The starting design was a helical minibinder of 78 residues that lay with its first two helices against an NTP pyrophosphohydrolase from Actinomycetes. All structures and changes in binding described here were computed, and none was measured in the laboratory.

Target sequence: MDPADEVLDVVDRDDRVVGRAPRGEVYRRGLLHRCVFVLARDAEGRVFVHRRTASKLVFPSHYDMFVGGVLGAGEEYADAALREAGEELGVSGLPAPRPLFKFLYEGPGGGWWSYVHEVRCTLPVAPQASEVDWHTWLPQEELDRRVAGGDWAWVPDGLEAYRRLRAFREGGALPGGGPLPGDGARGGTQPAPGS

Starting binder sequence: SSDAITEEEAKEVNENIEMGELMLPMYLKQSPKSLRLAIKRLEELMAWDERSGFPPDISRRLRAFHAALKTRLAELEQ

A model of the two together, with the target as the first chain:
């Protein structure tokens, strides 16, 4: 199937499916659709980082810390996350990626719902050379330095998803269950530990 | 000729141009480094168009995208 002819679900601002359209039409009209972003970690907790080939028209030679892509019509987020991670990492047998959070990415020309996931990958990766011309497992602190440093050109939607992921991790899990006697709902909470 | 763009190649170029047009406002906010990388690739595609003959709509939109990025880069470097 040609990529432009792939039928996607079209969604509203509440991520409800409201129609279907060919991918080319979705892009041309700026219709809201669905995407997954999967951050892969190895056994040491390092992040899979890759660079798009210089032959790509959109963001050539840009770095990305996610694998992922658009959902097809009728596809669920979890299935798309597993499929895209396996395809882009070049592996089979991955565990189901863990869903973390969802947000609506909006650019001036359109937008999409983005569901961010994380997956553990202990398998040898083999990304397609036609899509990726460099990759590594990058320690978390080094990735943060590269994001902050400006030396690397990052794919913008991946960068936005990463900034939100870092905020999610830093502001994460809130302990303090039920209401507290005498002082209302304001309980002490701790963010969830980062991965 | 044997160098003519194939239907499959033309579809892939068209999809990339459509994505580029969707992302143009975001791209115009990127650094000069990011703009130069995209401009270089667009110039390679324009050379391919000259050798192989892209469909006229694709050829026109490719050049419009290139011109927009070149204008923005010049603004940033003045």
């Amino acid at each position: 199937m040609d990529p432009a002819d792939e039928v996607l679900d079209v969604v509203d601002r509440d991520d409800r499916v409201v129609g279907r359209a060919p991918r080319g039409e979705v892009y041309r009209r700026g219709l809201l659709h669905r995407c997954v972003f999967v951050l892969a970690r190895d056994a040491e907790g390092r992040v899979f980082v890759h660079r798009r080939t210089a032959s790509k028209l959109v963001f050539p030679s840009h770095y990305d810390m996610f694998v992922g892509g658009v959902l097809g019509a009728g596809e669920e987020y979890a299935d798309a996350a597993l499929r895209e991670a396996g395809e882009e990492l070049g592996v089979s047998g991955l565990p189901a990626p863990r869903p973390l959070f969802k947000f609506l990415y909006e650019g001036p020309g359109g937008g999409w719902w983005s569901y961010v996931h994380e997956v553990r990958c202990t398998l040898p990766v083999a990304p397609q050379a036609s899509e990726v011309d460099w990759h590594t497992w990058l320690p978390q602190e080094e990735l943060d330095r590269r994001v902050a440093g400006g030396d690397w050109a990052w794919v913008p939607d991946g960068l936005e998803a990463y900034r939100r992921l870092r905020a999610f991790r830093e502001g994460g899990a809130l302990p303090g269950g039920g209401p507290l006697p005498g002082d209302g709902a304001r309980g002490g909470t701790q963010p969830a530990p980062g991965s | 000729s044997s160098d003519a763009i194939t239907e499959e190649e033309a579809k892939e170029v068209n999809e990339n141009i459509e994505m580029g047009e969707l992302m143009l406002p975001m791209y115009l906010k990127q650094s000069p480094k990011s703009l130069r990388l995209a401009i270089k690739r667009l110039e390679e595609l324009m050379a391919w168009d000259e050798r192989s003959g892209f469909p006229p709509d694709i050829s026109r939109r490719l050049r419009a995208f290139h011109a927009a990025l070149k204008t923005r880069l010049a603004e940033l470097e003045q």

The binder gathered around the target loop from Ser55 to Pro60, with its own Asn16, Ile17, Arg41, Leu42 and Leu45 all touching target Leu57. Helix 1 also reached the target's N-terminus and the region from Tyr105 to Trp112, while helix 2 met target Ser61, His62 and Asp151. Each mutant was compared with the parent, meaning the best design up to that point.

The first mutant, p.Leu22Ser/p.Met26Trp, altered helix 1, where Leu22 had rested on target Gly109 and Gly110, and Met26 on target Tyr105 and Pro156. It ranked lower than the parent and was dropped. No reliable pose emerged, so lost hydrophobic contact and crowding by tryptophan remained only possible explanations.

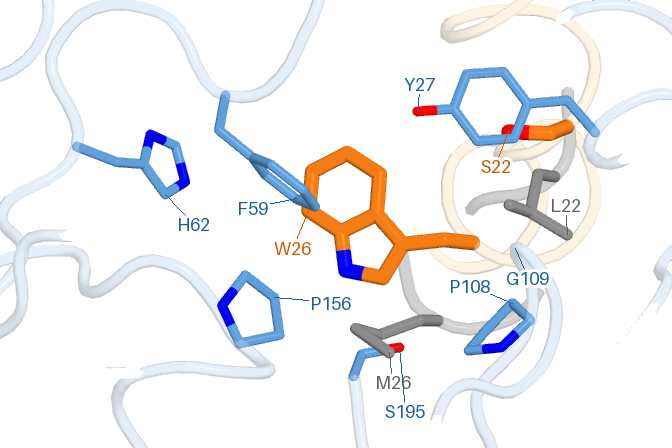
Close-up of p.Leu22Ser/p.Met26Trp near target Phe59, Pro108, Gly109 and Pro156, with old side chains in gray, new ones in orange and target residues in blue. Only one of the repeated predictions is pictured each time, with dashes for its possible hydrogen bonds; the text goes by what most predictions agree on, which may be fewer bonds.

In p.Asn16Ile/p.Gln30Phe, two amides became hydrophobic: Asn16 in helix 1 had touched target Leu57, and Gln30, in the following loop, had grazed target Pro156. The pair was computed to be unfavorable. This mutant could not be placed with confidence either, and neither substitution could be singled out.

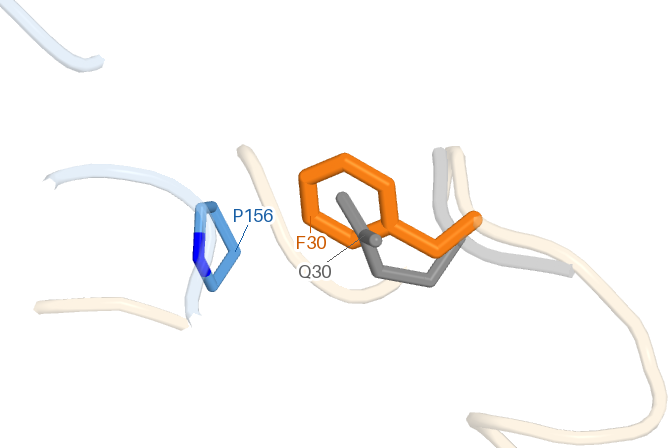
The p.Gln30Phe substitution beside target Pro156, with the mutant laid onto the parent's pose.

Binder Tyr27, in helix 1, lay against target Phe59 and hydrogen-bonded to its backbone. With p.Tyr27Met, predicted binding was about the same, and the parent was kept. The binder shifted and methionine settled on target Val58, a hydrophobic contact that may have offset those lost.

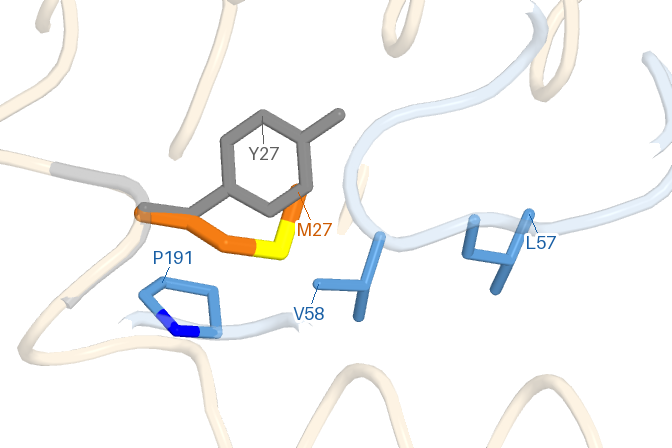
The p.Tyr27Met substitution near target Leu57 and Val58, with the parent laid onto the new pose.

In helix 2, p.Lys33Arg replaced a lysine that hydrogen-bonded to the backbone of target Asp151. The mutant ranked about level with the parent and was not retained. Arginine made the same bond, suggesting that either long, positive donor could serve.

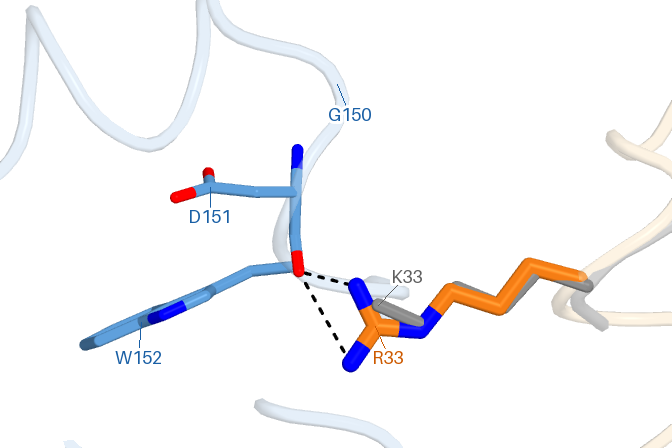
The p.Lys33Arg substitution beside target Gly150, Asp151 and Trp152.

The mutant p.Lys11Glu/p.Met19Gly changed two helix 1 residues: Lys11 had formed a salt bridge with target Asp2, and Met19 had leaned on target Tyr27 and Val58. The modelled interaction was essentially unchanged, so the parent stayed. Glu11 found no lasting partner, and Gly19 only brushed Val58. Around target Leu57, binder Asn16 gained a backbone hydrogen bond and binder Phe65 made contact as Leu45 lost it, which perhaps compensated.

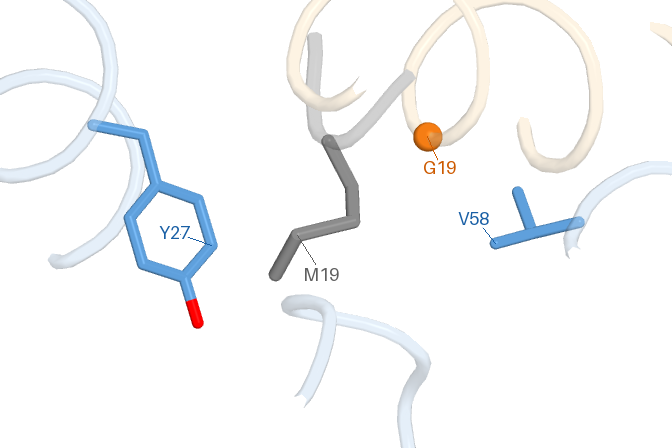
The p.Met19Gly substitution with target Tyr27 and Val58.

Ile17, in helix 1, sat against target Leu57, and p.Ile17Leu moved the branch in its side chain. This was expected to enhance affinity, and the mutant became the parent. Leucine touched Leu57 only lightly, and binder Glu15 came near the like charge of target Asp2, so the contacts did not explain the gain. Leucine's greater preference for helices may have contributed.

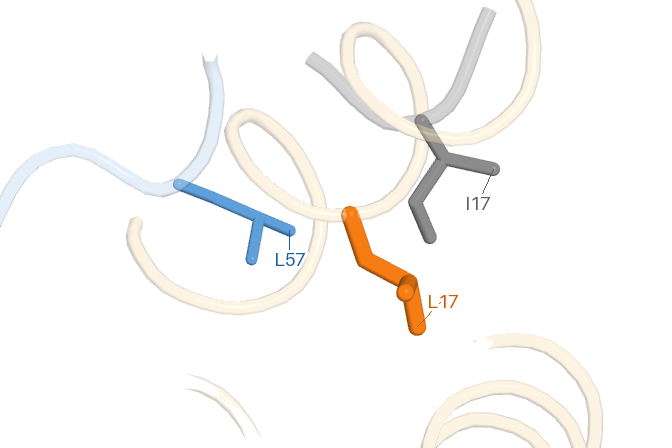
The p.Ile17Leu substitution next to target Leu57.

At the end of helix 1, p.Lys29Ala shortened a lysine that had no persistent contact with the target. It was predicted to boost binding greatly and was carried forward. Alanine just reached target Pro108. Elsewhere, binder Glu15 and Tyr27 gained contacts with target Asp2 and Val58, respectively, while binder Asn16 lost its packing against Leu57. A small, helix-favoring residue probably suited the approach to a nonpolar proline better than a long, charged one.

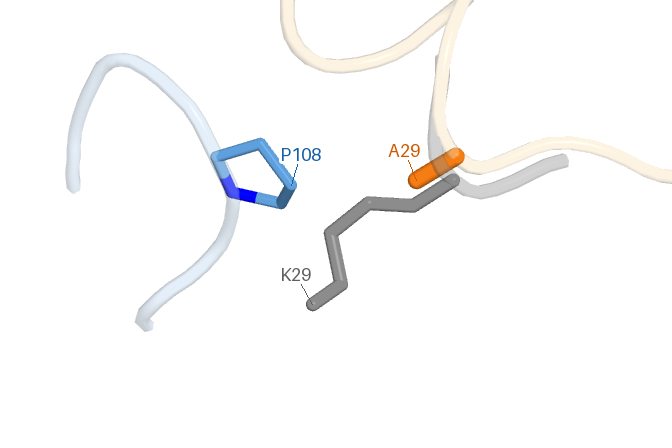
The p.Lys29Ala substitution next to target Pro108.

Arg41, in helix 2, touched target Ser55 and Leu57 and hydrogen-bonded to the Ser55 backbone. With p.Arg41Ala, the modelled interaction got much stronger, giving a new parent. Alanine fitted against target Pro60, and binder Asn16 now lay on Leu57 and bonded to the backbone of both Ser55 and Leu57. The bulky arginine had plausibly kept Asn16 from this loop: a residue can make contacts of its own while obstructing better ones.

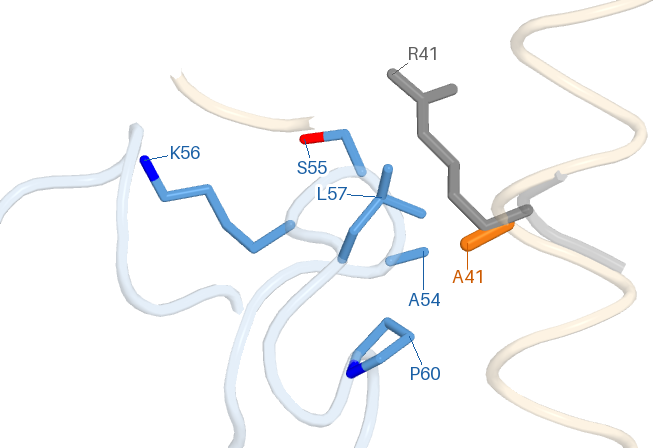
The p.Arg41Ala substitution among target Ser55, Lys56, Leu57 and Pro60.

The substitution p.Gln30Val altered the binder loop, where glutamine by now rested on target Phe59 and Pro156. It was computed to be roughly neutral, and Gln30 stayed. The shorter valine only skimmed both residues, which suggested that close packing here mattered little.

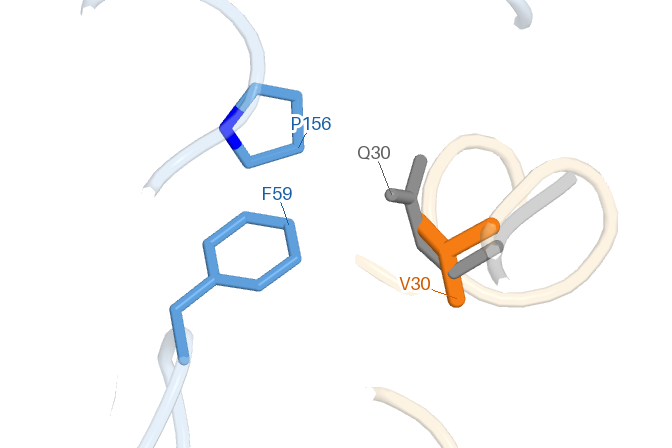
The p.Gln30Val substitution with target Phe59 and Pro156.

In this parent, binder Met19 lay among target Pro3, Ala4, Arg23 and Tyr27. The mutant p.Met19Lys was predicted to diminish binding sharply. Lysine made only glancing contact with target Val58, Pro191 and Ser195, and binder Glu15 and Glu18 lost contacts at the target's N-terminus. A positive charge was probably ill suited to a largely nonpolar patch bordered by arginine.

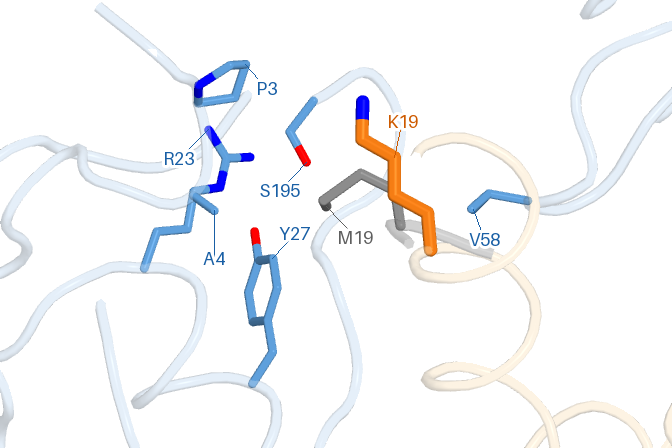
The p.Met19Lys substitution with target Pro3, Ala4, Arg23, Tyr27 and Val58.

An aromatic ring took the place of the same methionine in p.Met19Phe. This mutant ranked far lower than the parent. Phenylalanine met target Tyr27 and Val58, but binder Glu15 left target Asp2 and Pro3, and binder Asn16 lost its bond to Ser55. Hydrophobicity alone seemed insufficient, perhaps because a rigid ring displaced its neighbors.

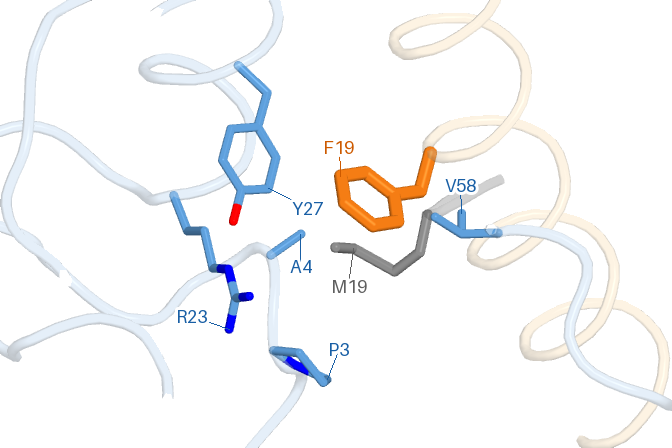
The p.Met19Phe substitution with target Pro3, Ala4, Arg23, Tyr27 and Val58.

Binder Asn16 touched target Lys56 and Leu57 and bonded to the backbone of Ser55 and Leu57. Exchanging it for a similarly shaped nonpolar residue, p.Asn16Leu, was expected to reduce affinity. Leucine kept only the Lys56 contact, and binder Met19 parted from target Arg23. The likely cause was that a leucine side chain cannot form the amide's hydrogen bonds.

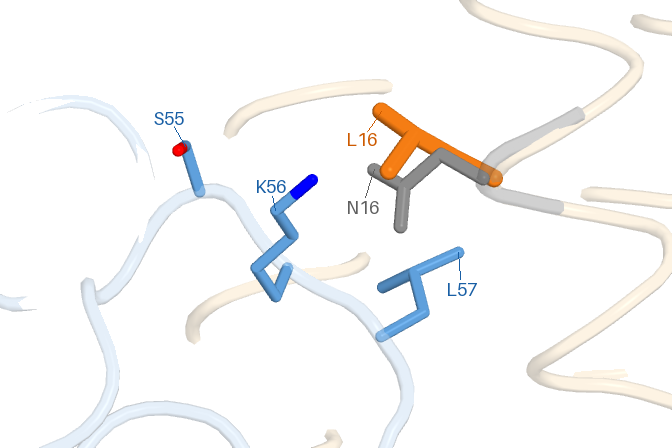
The p.Asn16Leu substitution beside target Ser55, Lys56 and Leu57.

With p.Met19Trp, the largest side chain replaced the methionine lying among target Pro3, Ala4, Arg23 and Tyr27. The modelled interaction got much weaker, and the parent again stood. Tryptophan reached target Tyr27, Arg52 and Val58 in a shifted pose, and binder Asn16 lost its backbone bonds. Accommodating the ring apparently pulled the binder out of register with the target loop.

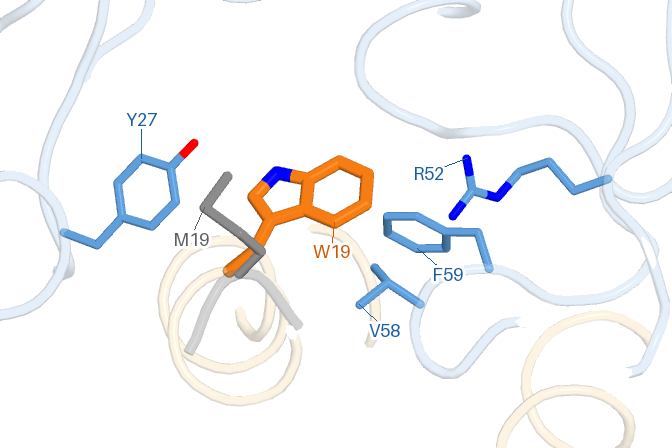
The p.Met19Trp substitution near target Tyr27, Arg52 and Val58, with the parent laid onto the new pose.

The mutant p.Tyr27Ile/p.Leu42Ala involved helices 1 and 2. Binder Tyr27 had lain on target Phe59 and bonded to the backbone of Leu57 and Phe59, while Leu42 had touched Leu57. The pair was computed to be favorable and became the parent. Ile27 rested on target Val58, and Ala42 scarcely reached Leu57. Binder Leu22 gained target Gly24, while Met19 gave up Pro3, Ala4 and Arg23. Smaller side chains may have let the helices settle better around the loop, though neither substitution was tested alone.

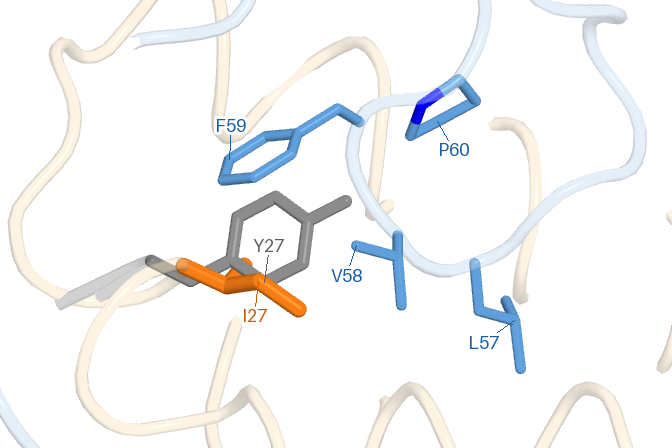
The p.Tyr27Ile substitution with target Leu57, Val58, Phe59 and Pro60.

In p.Met19Ile/p.Ser34Gln, the replaced methionine had touched target Tyr27, and the serine, in helix 2, had hydrogen-bonded to target His62. The mutant was expected to reduce affinity markedly and was set aside. Ile19 met target Pro3 instead, Gln34 only grazed His62, and binder Leu22 and Pro25 lost target Arg28 and Pro108, respectively. Isoleucine's branching, the missing hydrogen bond or both could have been responsible.

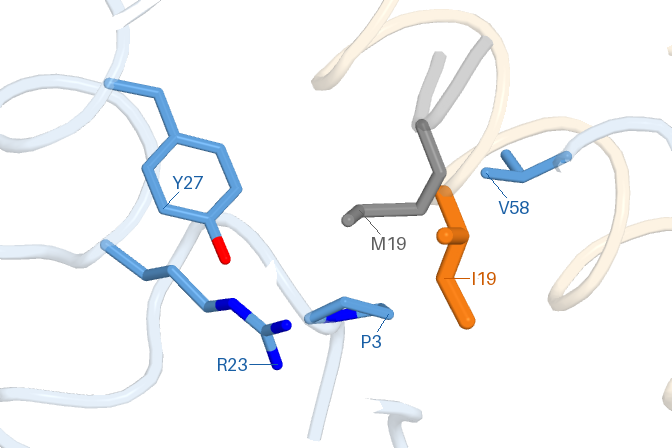
The p.Met19Ile substitution with target Pro3, Arg23, Tyr27 and Val58.

The mutant p.Leu17Phe/p.Pro25Gln changed helix 1 residues that rested on target Leu57 and Pro108, respectively. It ranked far lower than the parent. Without a trustworthy pose, contacts could not explain this, although crowding at Leu57 or a polar group facing Pro108 was conceivable.

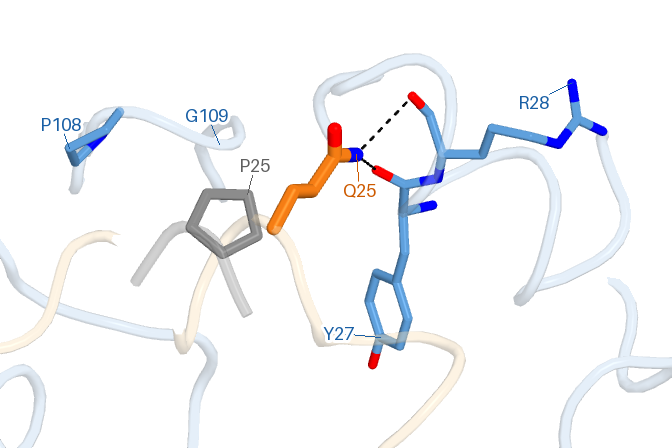
The p.Pro25Gln substitution with target Tyr27, Arg28, Pro108 and Gly109.

The best design overall was p.Ile17Leu/p.Tyr27Ile/p.Lys29Ala/p.Arg41Ala/p.Leu42Ala. It ranked far higher than the start, and its interface was predicted with confidence.

Final binder sequence: SSDAITEEEAKEVNENLEMGELMLPMILAQSPKSLRLAIKAAEELMAWDERSGFPPDISRRLRAFHAALKTRLAELEQ

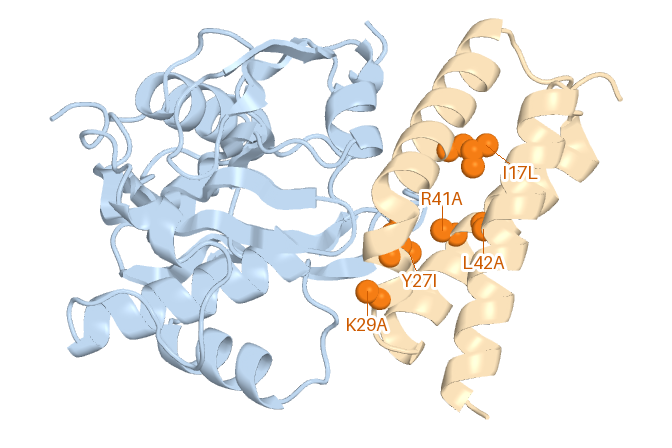
The whole final complex, with the target in pale blue, the binder in pale orange and side chains that differ from the start as orange spheres.

Against this target, the predictions favored a binder that met the Ser55 to Pro60 loop with both polar and nonpolar groups. Binder Asn16 supplied an amide for the loop's backbone, while Leu17, Leu45 and Phe65 surrounded target Leu57, and Met23 and Ile27 covered target Val58. Further hydrophobic contact came from binder Met19 and Leu22 on target Tyr27, Met26 on target Phe59, Tyr105 and Trp112, and Pro25 on target Pro108. Helix 2 added Ser34 and Leu37 at target His62, and a donor at position 33, lysine or arginine, for the backbone of target Asp151.

The largest predicted gains came from alanine in place of long, positive side chains at binder positions 29 and 41, facing target Pro108 and Pro60. At position 19 the predictions favored flexible methionine over lysine or aromatic rings, although glycine was tolerated in an early double mutant. They also argued against a nonpolar residue at 16 and, less certainly because the substitutions came in pairs, against added bulk at 17, 26 and 34 or polar residues at 22 and 25.